# Mutating an antibody Fv against an Archangium ferredoxin domain

The surface covered by this Fv was mostly loop, with a little helix and strand, and it offered basic and acidic side chains as well as exposed backbone. It belonged to a (2Fe-2S) ferredoxin domain-containing protein from Archangium. All structures and binding effects here were computed, and experiments would be needed to confirm them.

Target: MSEPKEVQPRWEGLVFVCRKCMKRAGAEDVRSTLKEELGRGVRVVRSSCLKLCPKGRVTVVVGSGEGMRCLLVDPEEDADSLVRAVSRALGRPPE

Starting Fv: VH: QVQLVQSGAEVKKPGASVKVSCKAFGYTSTAKYSHWVRQAPGQGLEWVGWINIDNGATNYAQKFQGRVTMTRDTSISTAYMELSRLRSDDTAVYYCARLVPRPGRGPIWGQGTMVTVSS VL: DIQMTQSPSSVSASVGDRVTIACRASESTYDFLNWYQQRPGKAPQLLIYAATSLVSGVPSRFSGSGSGTDFTLTINSLQPEDFATYYCQQRLDWPYTFGGGTKLEIK

A model of the two together, with the target as the first chain:
Amino acid sequence: MSEPKEVQPRWEGLVFVCRKCMKRAGAEDVRSTLKEELGRGVRVVRSSCLKLCPKGRVTVVVGSGEGMRCLLVDPEEDADSLVRAVSRALGRPPE
Amino acid sequence: QVQLVQSGAEVKKPGASVKVSCKAFGYTSTAKYSHWVRQAPGQGLEWVGWINIDNGATNYAQKFQGRVTMTRDTSISTAYMELSRLRSDDTAVYYCARLVPRPGRGPIWGQGTMVTVSS
Amino acid sequence: DIQMTQSPSSVSASVGDRVTIACRASESTYDFLNWYQQRPGKAPQLLIYAATSLVSGVPSRFSGSGSGTDFTLTINSLQPEDFATYYCQQRLDWPYTFGGGTKLEIK
């Protein structure tokens, strides 16, 4: 019997978007924008409650080689600003 | 550029309803949210709520819940705020505002609509 | 709801003066705090977002500081056009509450 094996994933990062926050704000486009714009190297998934979910924000947690970052995203955020913020949290170079 | 033009001033009696419109000009893609903020004469600003222009979702401050209804008509780029069962303390200027989706830019505000409620 | 307390409620100052306006939140808003200027008869205009970030085109004599619950708007070298009422607003949690306002009178 062996212990769980640690492996290097193919993807560069994970982005969790709180489902409840998106539903409350009518902002499913936060997840869909990130999924479309960040590319296949980033997994963008809905999460259950992340315990930090103010009513005026969408909670987004970014995990990568840069560590874990927690963002409280304004659901009014335009697509470019949203993608730039998450890209910085992923450790991508600025454009 | 985006300009928000609101409907004209209204005088209402207590118990009536008012519907304020906010039409966007010079903007063909949707800003997501139209906010409504009111200001009683000589008083501060009070957030009423928002409507998501794209899908119609709304959220209202608790004190207005049950009396305010926000709607939109995307075919004419117009958001609406209706306030029912008016009372004298609803007398205020009502503003619509939309966040322009560019970094470092502030929201665009309508010119305001004075709603006067008097017996 | 998050309560926003502004002080002072009014201030009289001369052109060239430095003015500070305080805003306190009843609970942490992180840096999700806006400052607005409202001139008489006009809609509010955003000056500062995210506590410290100056909106494009706003003169550099305006600055914001603070985080969490305590925030300050500073106007260095007051100009005649700065006569207005100033409001803070938290943008963390609905309702997005405003402070009570600070009326700046210039003499």
């Amino acid at each position: 019997m062996s212990e769980p094996k640690e492996v290097q994933p193919r993807w560069e990062g994970l982005v969790f978007v709180c489902r409840k926050c998106m539903k409350r704000a009518g902002a499913e486009d936060v997840r869909s924008t990130l999924k479309e714009e960040l590319g296949r190297g980033v997994r963008v998934v809905r999460s259950s409650c992340l315990k930090l979910c103010p009513k005026g924000r969408v909670t987004v947690v970014v995990g990568s080689g840069e560590g874990m970052r927690c963002l409280l995203v304004d659901p009014e955020e335009d697509a470019d600003s949203l993608v730039r913020a998450v890209s910085r949290a992923l450790g991508r170079p600025p454009e | 550029q985006v300009q928000l033009v609101q409907s004209g001033a209204e005088v209402k009696k207590p118990g009536a309803s008012v519907k304020v419109s906010c039409k966007a000009f010079g903007y063909t893609s949707t800003a997501k949210y139209s906010h409504w903020v009111r200001q009683a004469p000589g008083q501060g600003l009070e957030w009423v709520g928002w409507i998501n222009i794209d899908n119609g979702a709304t959220n209202y401050a608790q004190k207005f819940q049950g009396r305010v209804t926000m709607t939109r008509d995307t075919s004419i780029s117009t958001a609406y705020m209706e306030l029912s069962r008016l009372r004298s303390d609803d007398t205020a200027v009502y503003y619509c505002a939309r966040l322009v989706p560019r970094p470092g830019r502030g929201p665009i505000w309508g010119q305001g609509t004075m709603v006067t409620v008097s017996s | 709801d998050i309560q926003m307390t502004q002080s002072p409620s009014s201030v009289s100052a001369s052109v060239g003066d430095r003015v500070t306006i305080a805003c306190r939140a009843s609970e942490s808003t992180y840096d999700f705090l806006n400052w607005y200027q409202q001139r008489p008869g006009k809609a509010p205009q955003l000056l500062i977002y995210a506590a410290t970030s100056l909106v494009s085109g706003v003169p550099s004599r305006f600055s914001g500081s603070g985080s969490g619950t305590d925030f300050t708007l500073t106007i260095n070298s007051l100009q005649p056009e700065d006569f207005a009422t100033y409001y803070c607003q938290q943008r963390l949690d609905w309702p997005y509450t405003f402070g009570g306002g600070t009326k700046l009178e210039i003499k």

H: and L: mark the binder's heavy and light chains, and residues without a prefix are the target's. Numbering is sequential along each chain.

In the starting model, CDR-H1 and CDR-H2 lay against the target around Ala25, with CDR-H1 also reaching Asp29, Pro75 and Glu76. CDR-L1 covered Leu72, while CDR-L3 followed the loop from Pro54 to Arg57. Each mutant was made from, and compared with, the current lead, initially this starting Fv.

## H:Leu99Val and L:Leu92Phe

The predicted grip of the H:Leu99Val, L:Leu92Phe mutant neither tightened nor loosened. In CDR-H3, valine rested against Glu76, which leucine had only grazed. In CDR-L3, phenylalanine kept the contact with Pro54 but lost a backbone hydrogen bond to Gly56, while L:Asp93 gained contact with Pro54. These small changes may have cancelled out, and neither mutation was kept.

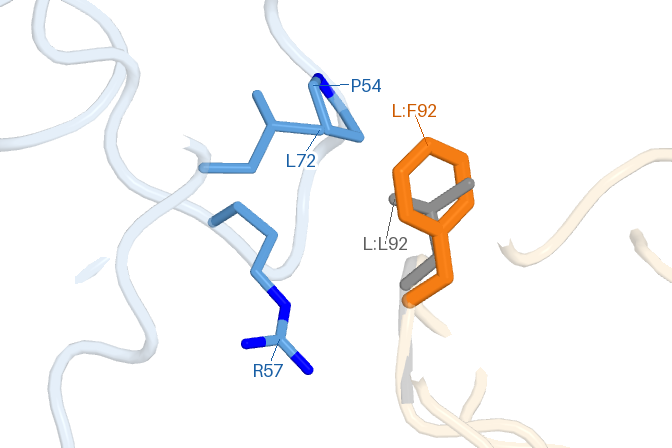
L:Leu92Phe, with the old side chain gray, the new one orange, and target residues Pro54, Arg57 and Leu72 blue. Only one of the repeated predictions is pictured each time, with dashes for its possible hydrogen bonds; the discussion ignores those that don't recur across predictions.

## L:Leu92His

The takeaway for L:Leu92His was that predicted binding held steady. Like leucine, histidine lay against Pro54 and made the backbone hydrogen bond to Gly56, suggesting some freedom in side-chain shape here. Elsewhere, L:Arg91 came near the like-charged Arg57, and H:Lys32 lost its packing against Asp29. The lead stayed unchanged.

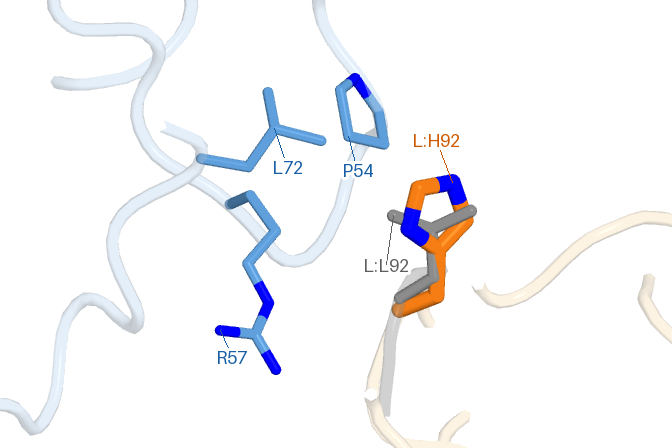
L:Leu92His beside target residues Pro54, Arg57 and Leu72.

## H:Asn55Tyr and L:Leu92Glu

The H:Asn55Tyr, L:Leu92Glu mutant was predicted to be a far weaker binder than the current lead. H:Asn55 in CDR-H2 had hydrogen-bonded to the Gly26 backbone, and L:Leu92 had covered Pro54. The mutant could not be placed reliably, so added bulk at the first site and added charge at the second were both suspects. It was dropped.

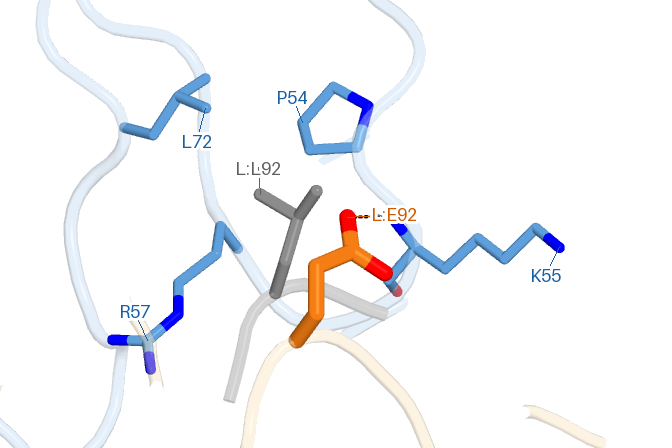
L:Leu92Glu with target residues Pro54, Lys55, Arg57 and Leu72.

## L:Arg91Gln and L:Trp94Gln

With L:Arg91Gln and L:Trp94Gln, the modelled grip loosened sharply. In CDR-L3, the arginine had formed salt bridges with Asp74 and Glu76, while the tryptophan had spread across Arg24, Ala25, Lys55 and Gly56. No trustworthy complex emerged. Glutamine offered neither a positive charge nor a broad nonpolar face, and either loss could have sunk the pair.

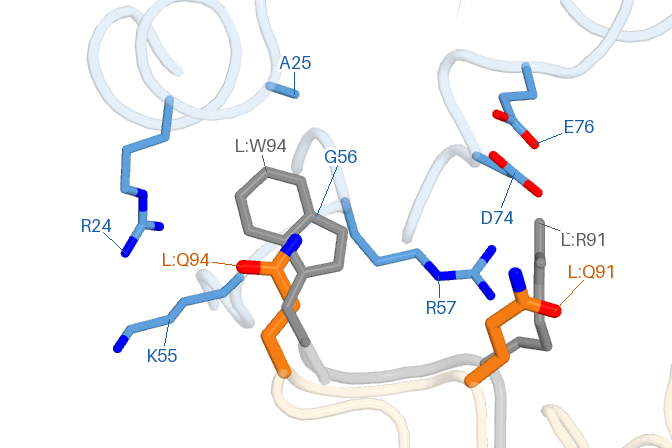
L:Arg91Gln and L:Trp94Gln among target residues Arg24, Ala25, Lys55, Gly56, Arg57, Asp74 and Glu76.

## H:Lys32Ala and H:Asn59Asp

For H:Lys32Ala with H:Asn59Asp, computed binding deteriorated greatly. H:Lys32 in CDR-H1 had linked two target segments through a salt bridge to Asp29 and a hydrogen bond to the Pro75 backbone. H:Asn59 in CDR-H2 had merely brushed Arg24. Losing the lysine seemed the likelier cause, but the mutant's placement was uncertain and the mutations were not separated. Both were discarded.

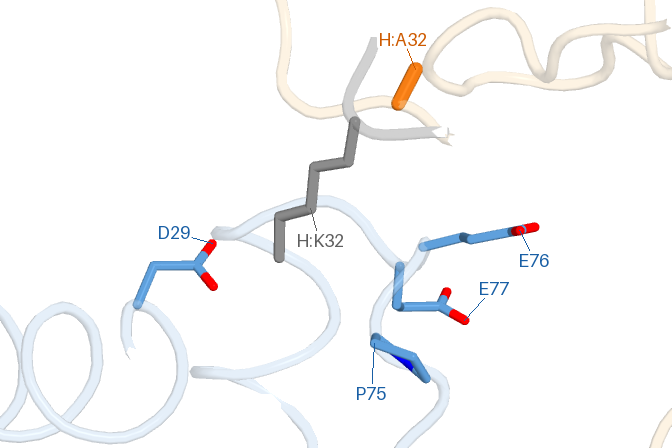
H:Lys32Ala with target residues Asp29, Pro75, Glu76 and Glu77.

## L:Trp94Asp

The L:Trp94Asp mutant was a weaker predicted binder than the current lead and was set aside. An acid might have looked attractive beside Arg24 and Lys55, but no dependable pose resulted. Tryptophan had lain against those residues and against Ala25 and Gly56, and a short, strongly hydrated carboxylate probably could not replace that packing.

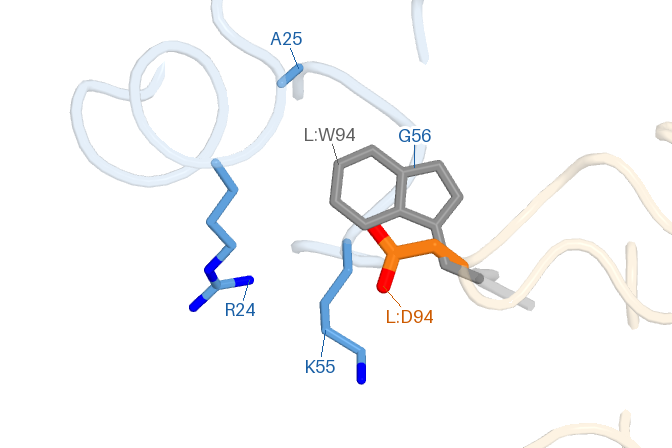
L:Trp94Asp beside target residues Arg24, Ala25, Lys55 and Gly56.

## H:Tyr33Thr and L:Tyr96His

The expected grip of the H:Tyr33Thr, L:Tyr96His mutant loosened. H:Tyr33 in CDR-H1 had hydrogen-bonded to the Ala25 backbone while leaning on Pro75 and Glu76. L:Tyr96 in CDR-L3 had touched Gly56 and hydrogen-bonded to its backbone. The shorter replacements plausibly lacked the reach, although their contacts could not be assigned. Neither was retained.

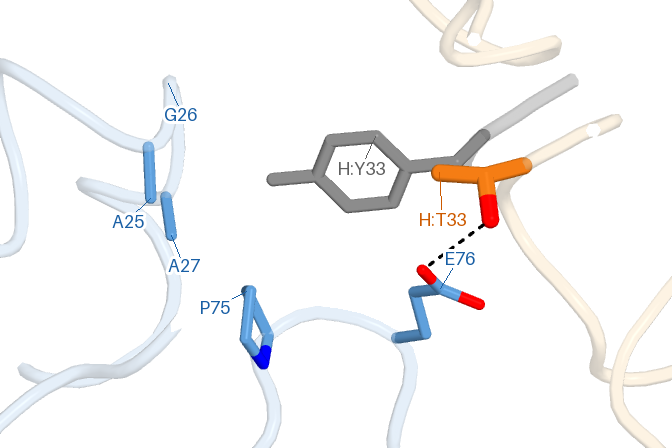
H:Tyr33Thr with target residues Ala25, Gly26, Ala27, Pro75 and Glu76.

## L:Leu92Glu

The takeaway for L:Leu92Glu alone was that predicted binding deteriorated severely, leaving no credible pose. Leucine, phenylalanine and histidine had all sat against Pro54, so the likely problem was a negative charge against that nonpolar ring. This rejected mutation was enough to account for the earlier drop alongside H:Asn55Tyr, whose own effect remained unknown.

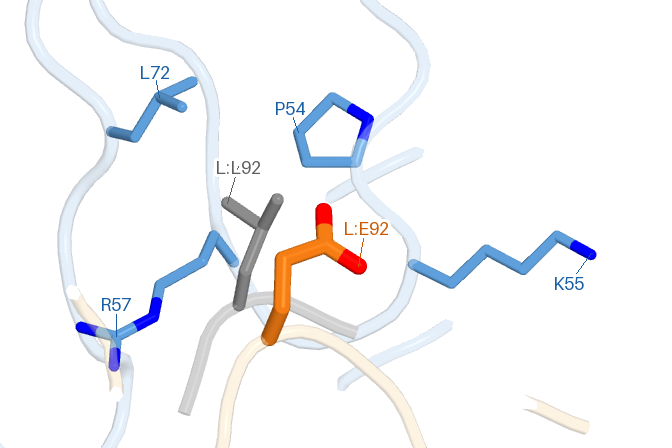
L:Leu92Glu beside target residues Pro54, Lys55, Arg57 and Leu72.

## H:Leu99Phe and L:Trp94Glu

The H:Leu99Phe, L:Trp94Glu mutant was modelled as a weaker binder than the current lead and was not kept. Its position on the target was unresolved. Glutamate may have disrupted the tryptophan's packing site much as aspartate apparently had, although a bulky ring at H:99, where leucine had just skimmed Glu76, could also have contributed.

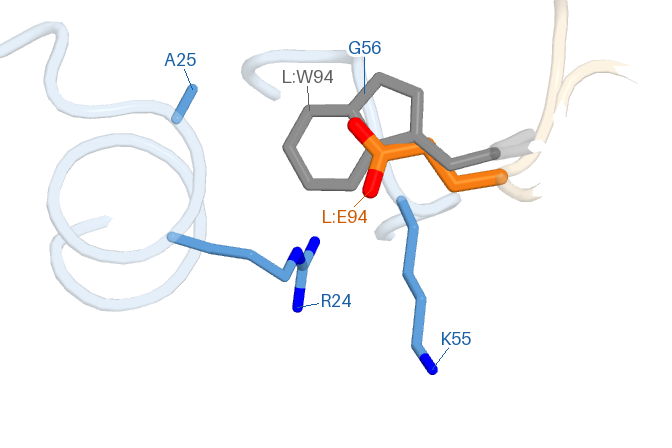
L:Trp94Glu with target residues Arg24, Ala25, Lys55 and Gly56.

## L:Trp94Met

The predicted grip of the L:Trp94Met mutant tightened, and it became the current lead. Of tryptophan's contacts, methionine kept only Gly56. The salt bridge from L:Arg91 to Asp74 also disappeared, as did the packing of H:Lys32 against Asp29. The contacts therefore did not explain the gain, though a smaller, still nonpolar side chain may have fitted more comfortably.

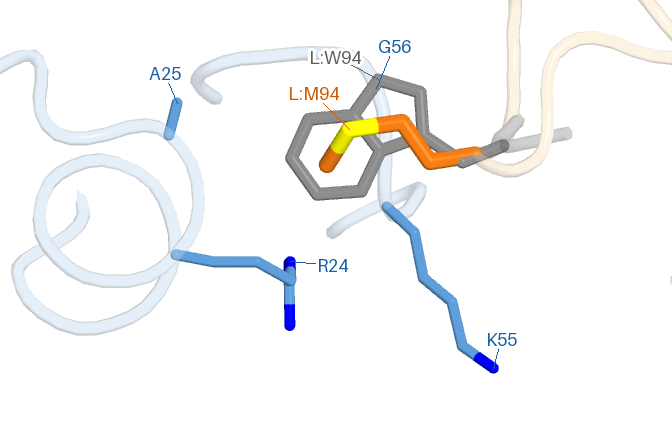
L:Trp94Met beside target residues Arg24, Ala25, Lys55 and Gly56.

## H:Asn55Ser

For H:Asn55Ser, computed binding held steady. The shorter serine hardly reached Gly26 and lost the hydrogen bond there, but H:Asn52 and H:Asn59 picked up bonds to the backbones of Ala25 and Arg24, possibly compensating. H:Lys32 lost its bond to Pro75, and L:Met94 shifted from Gly56 to Lys55. The lead kept its asparagine.

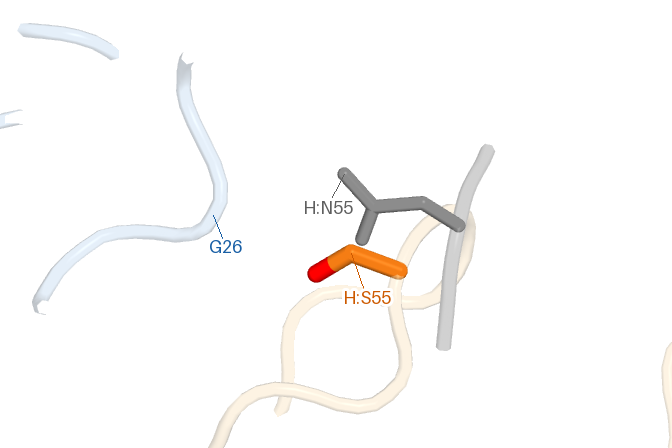
H:Asn55Ser next to target residue Gly26.

## H:Asn52Gly and H:Val100Tyr

The H:Asn52Gly, H:Val100Tyr mutant was predicted to be a stronger binder than the current lead, and both mutations were carried forward. Glycine gave up a CDR-H2 hydrogen bond to the Gly26 backbone, and H:100 in CDR-H3 made no lasting target contact before or after. H:Lys32 gained packing against Ala27 and Pro75, while H:His35 lost its packing against Glu76. The benefit may have come indirectly through loop shape, and could not be assigned to either mutation.

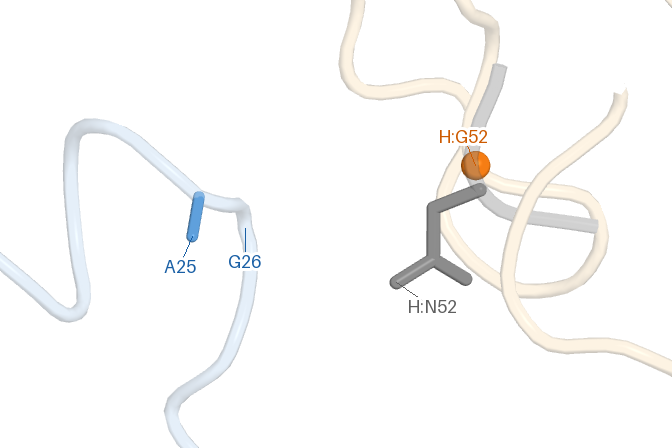
H:Asn52Gly with target residues Ala25 and Gly26.

## H:Pro103Ile and L:Met94Phe

With H:Pro103Ile and L:Met94Phe, the modelled grip tightened, and both joined the lead. Methionine had by then been touching Arg24 and Gly56, whereas phenylalanine covered Ala25, Lys55 and Gly56. L:Arg91 regained its salt bridge to Asp74, albeit close to Arg57, and H:His35 settled back against Glu76, while H:Lys32 lost its packing against Pro75.

In CDR-H3, isoleucine lost proline's faint contact with Asp78. The phenyl ring thus offered the more direct explanation, but a change in CDR-H3 flexibility could not be excluded.

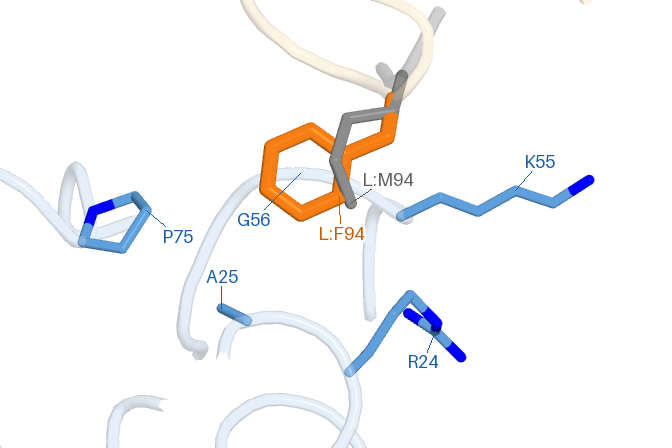
L:Met94Phe among target residues Arg24, Ala25, Lys55, Gly56 and Pro75.

## H:Tyr33Leu and H:Pro101His

The takeaway for H:Tyr33Leu with H:Pro101His was that predicted binding deteriorated. Leucine touched Glu76 and bonded to it through its own backbone, but lost tyrosine's Ala25 hydrogen bond and Pro75 contact. In CDR-H3, histidine lost proline's contact with Asp78. H:Lys32 also traded Ala27 for a bond to the Glu77 backbone. The pair was dropped, and the result again suggested a need for tyrosine's reach at H:33.

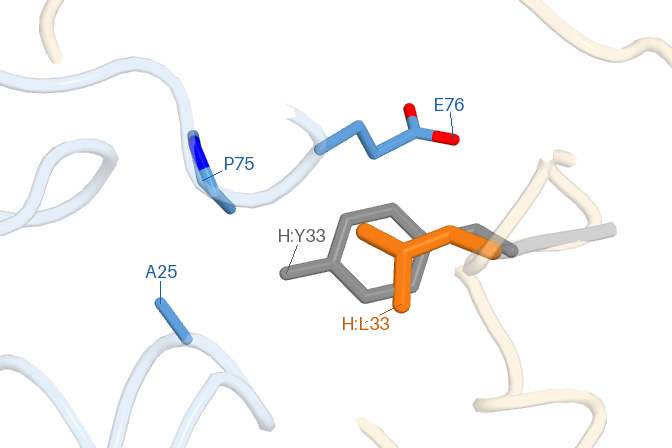
H:Tyr33Leu with target residues Ala25, Pro75 and Glu76.

## H:Lys32Tyr and L:Tyr96Thr

The H:Lys32Tyr, L:Tyr96Thr mutant was a far weaker predicted binder than the current lead and was discarded. It gave no reliable complex. Tyrosine could not reproduce lysine's salt bridge to Asp29, and threonine was probably too short for the hydrogen bond to Gly56, so both chains may have lost an anchor.

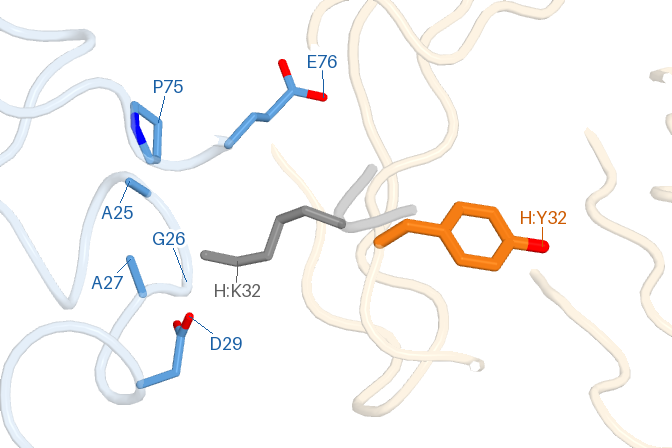
H:Lys32Tyr, laid onto the earlier design's pose, with target residues Ala25, Gly26, Ala27, Asp29, Pro75 and Glu76.

## L:Phe32Tyr and L:Asp93Trp

The computed grip of the L:Phe32Tyr, L:Asp93Trp mutant loosened greatly, and neither mutation was kept. In CDR-L1, tyrosine stayed against Arg57 but lost Leu72. In CDR-L3, tryptophan spread over Arg24, Pro54, Lys55 and Gly56, sacrificing aspartate's charge and its hydrogen bond to the Lys55 backbone.

Elsewhere, H:Leu99 and L:Arg91 reached Glu77, but H:Lys32 lost its hydrogen bond to Pro75, and H:Tyr33 and H:His35 lost packing. The extra bulk may have nudged the whole Fv out of position.

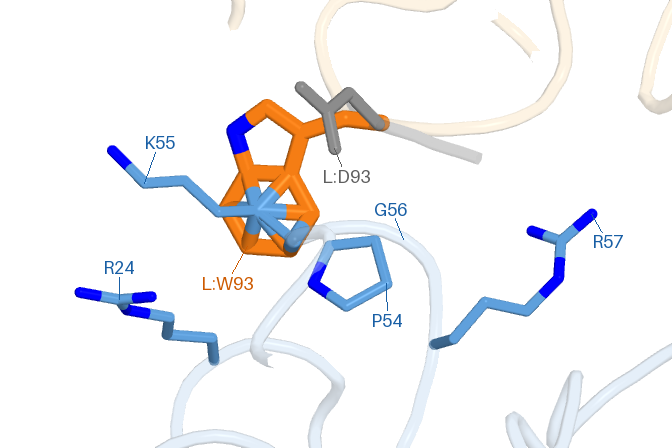
L:Asp93Trp among target residues Arg24, Pro54, Lys55, Gly56 and Arg57.

## The final lead

The best design carried H:Asn52Gly, H:Val100Tyr, H:Pro103Ile and L:Trp94Phe, the last by way of methionine. It was predicted to bind far better than the starting Fv, and its interface was modelled with confidence.

Final Fv: VH: QVQLVQSGAEVKKPGASVKVSCKAFGYTSTAKYSHWVRQAPGQGLEWVGWIGIDNGATNYAQKFQGRVTMTRDTSISTAYMELSRLRSDDTAVYYCARLYPRIGRGPIWGQGTMVTVSS VL: DIQMTQSPSSVSASVGDRVTIACRASESTYDFLNWYQQRPGKAPQLLIYAATSLVSGVPSRFSGSGSGTDFTLTINSLQPEDFATYYCQQRLDFPYTFGGGTKLEIK

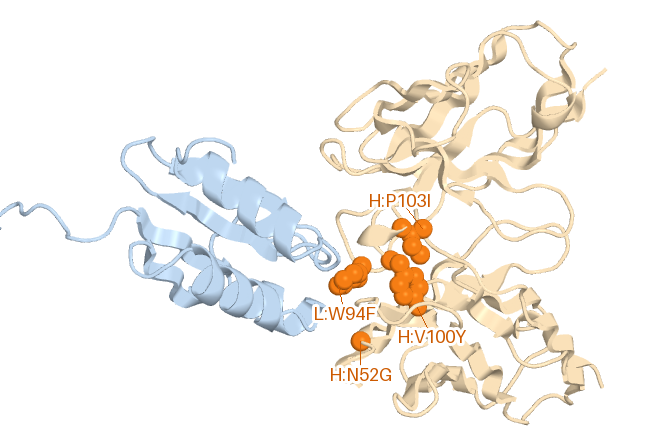
The whole final complex, with the target pale blue, the binder pale orange, and side chains that differ from the start as orange spheres.

## What this target wanted from a binder

The predictions favored positive side chains facing the target's acids, with H:Lys32 at Asp29 and L:Arg91 at Asp74 and Glu76, supported by H:His35. They also favored keeping hydrogen bonds to exposed backbone, from H:Tyr33 to Ala25, L:Asp93 to Lys55 and L:Tyr96 to Gly56. Wherever these residues were replaced, a second mutation came along, so their individual importance remained an inference.

At L:94, the models preferred a nonpolar side chain smaller than tryptophan, with phenylalanine in the best design. Further aromatic packing came from H:Trp50 on Ala25 and from L:Tyr30 and L:Phe32 on Leu72. L:92 tolerated leucine, histidine or phenylalanine, and H:55 tolerated serine. The retained residues at H:52, H:100 and H:103 made no lasting target contact.

The clearest thing to avoid was an acid at L:92 or L:94, despite the basic target residues nearby. Contact area was also a poor guide, since predicted binding improved when L:Met94 shed contacts and fell sharply in the mutant where L:Trp93 added them.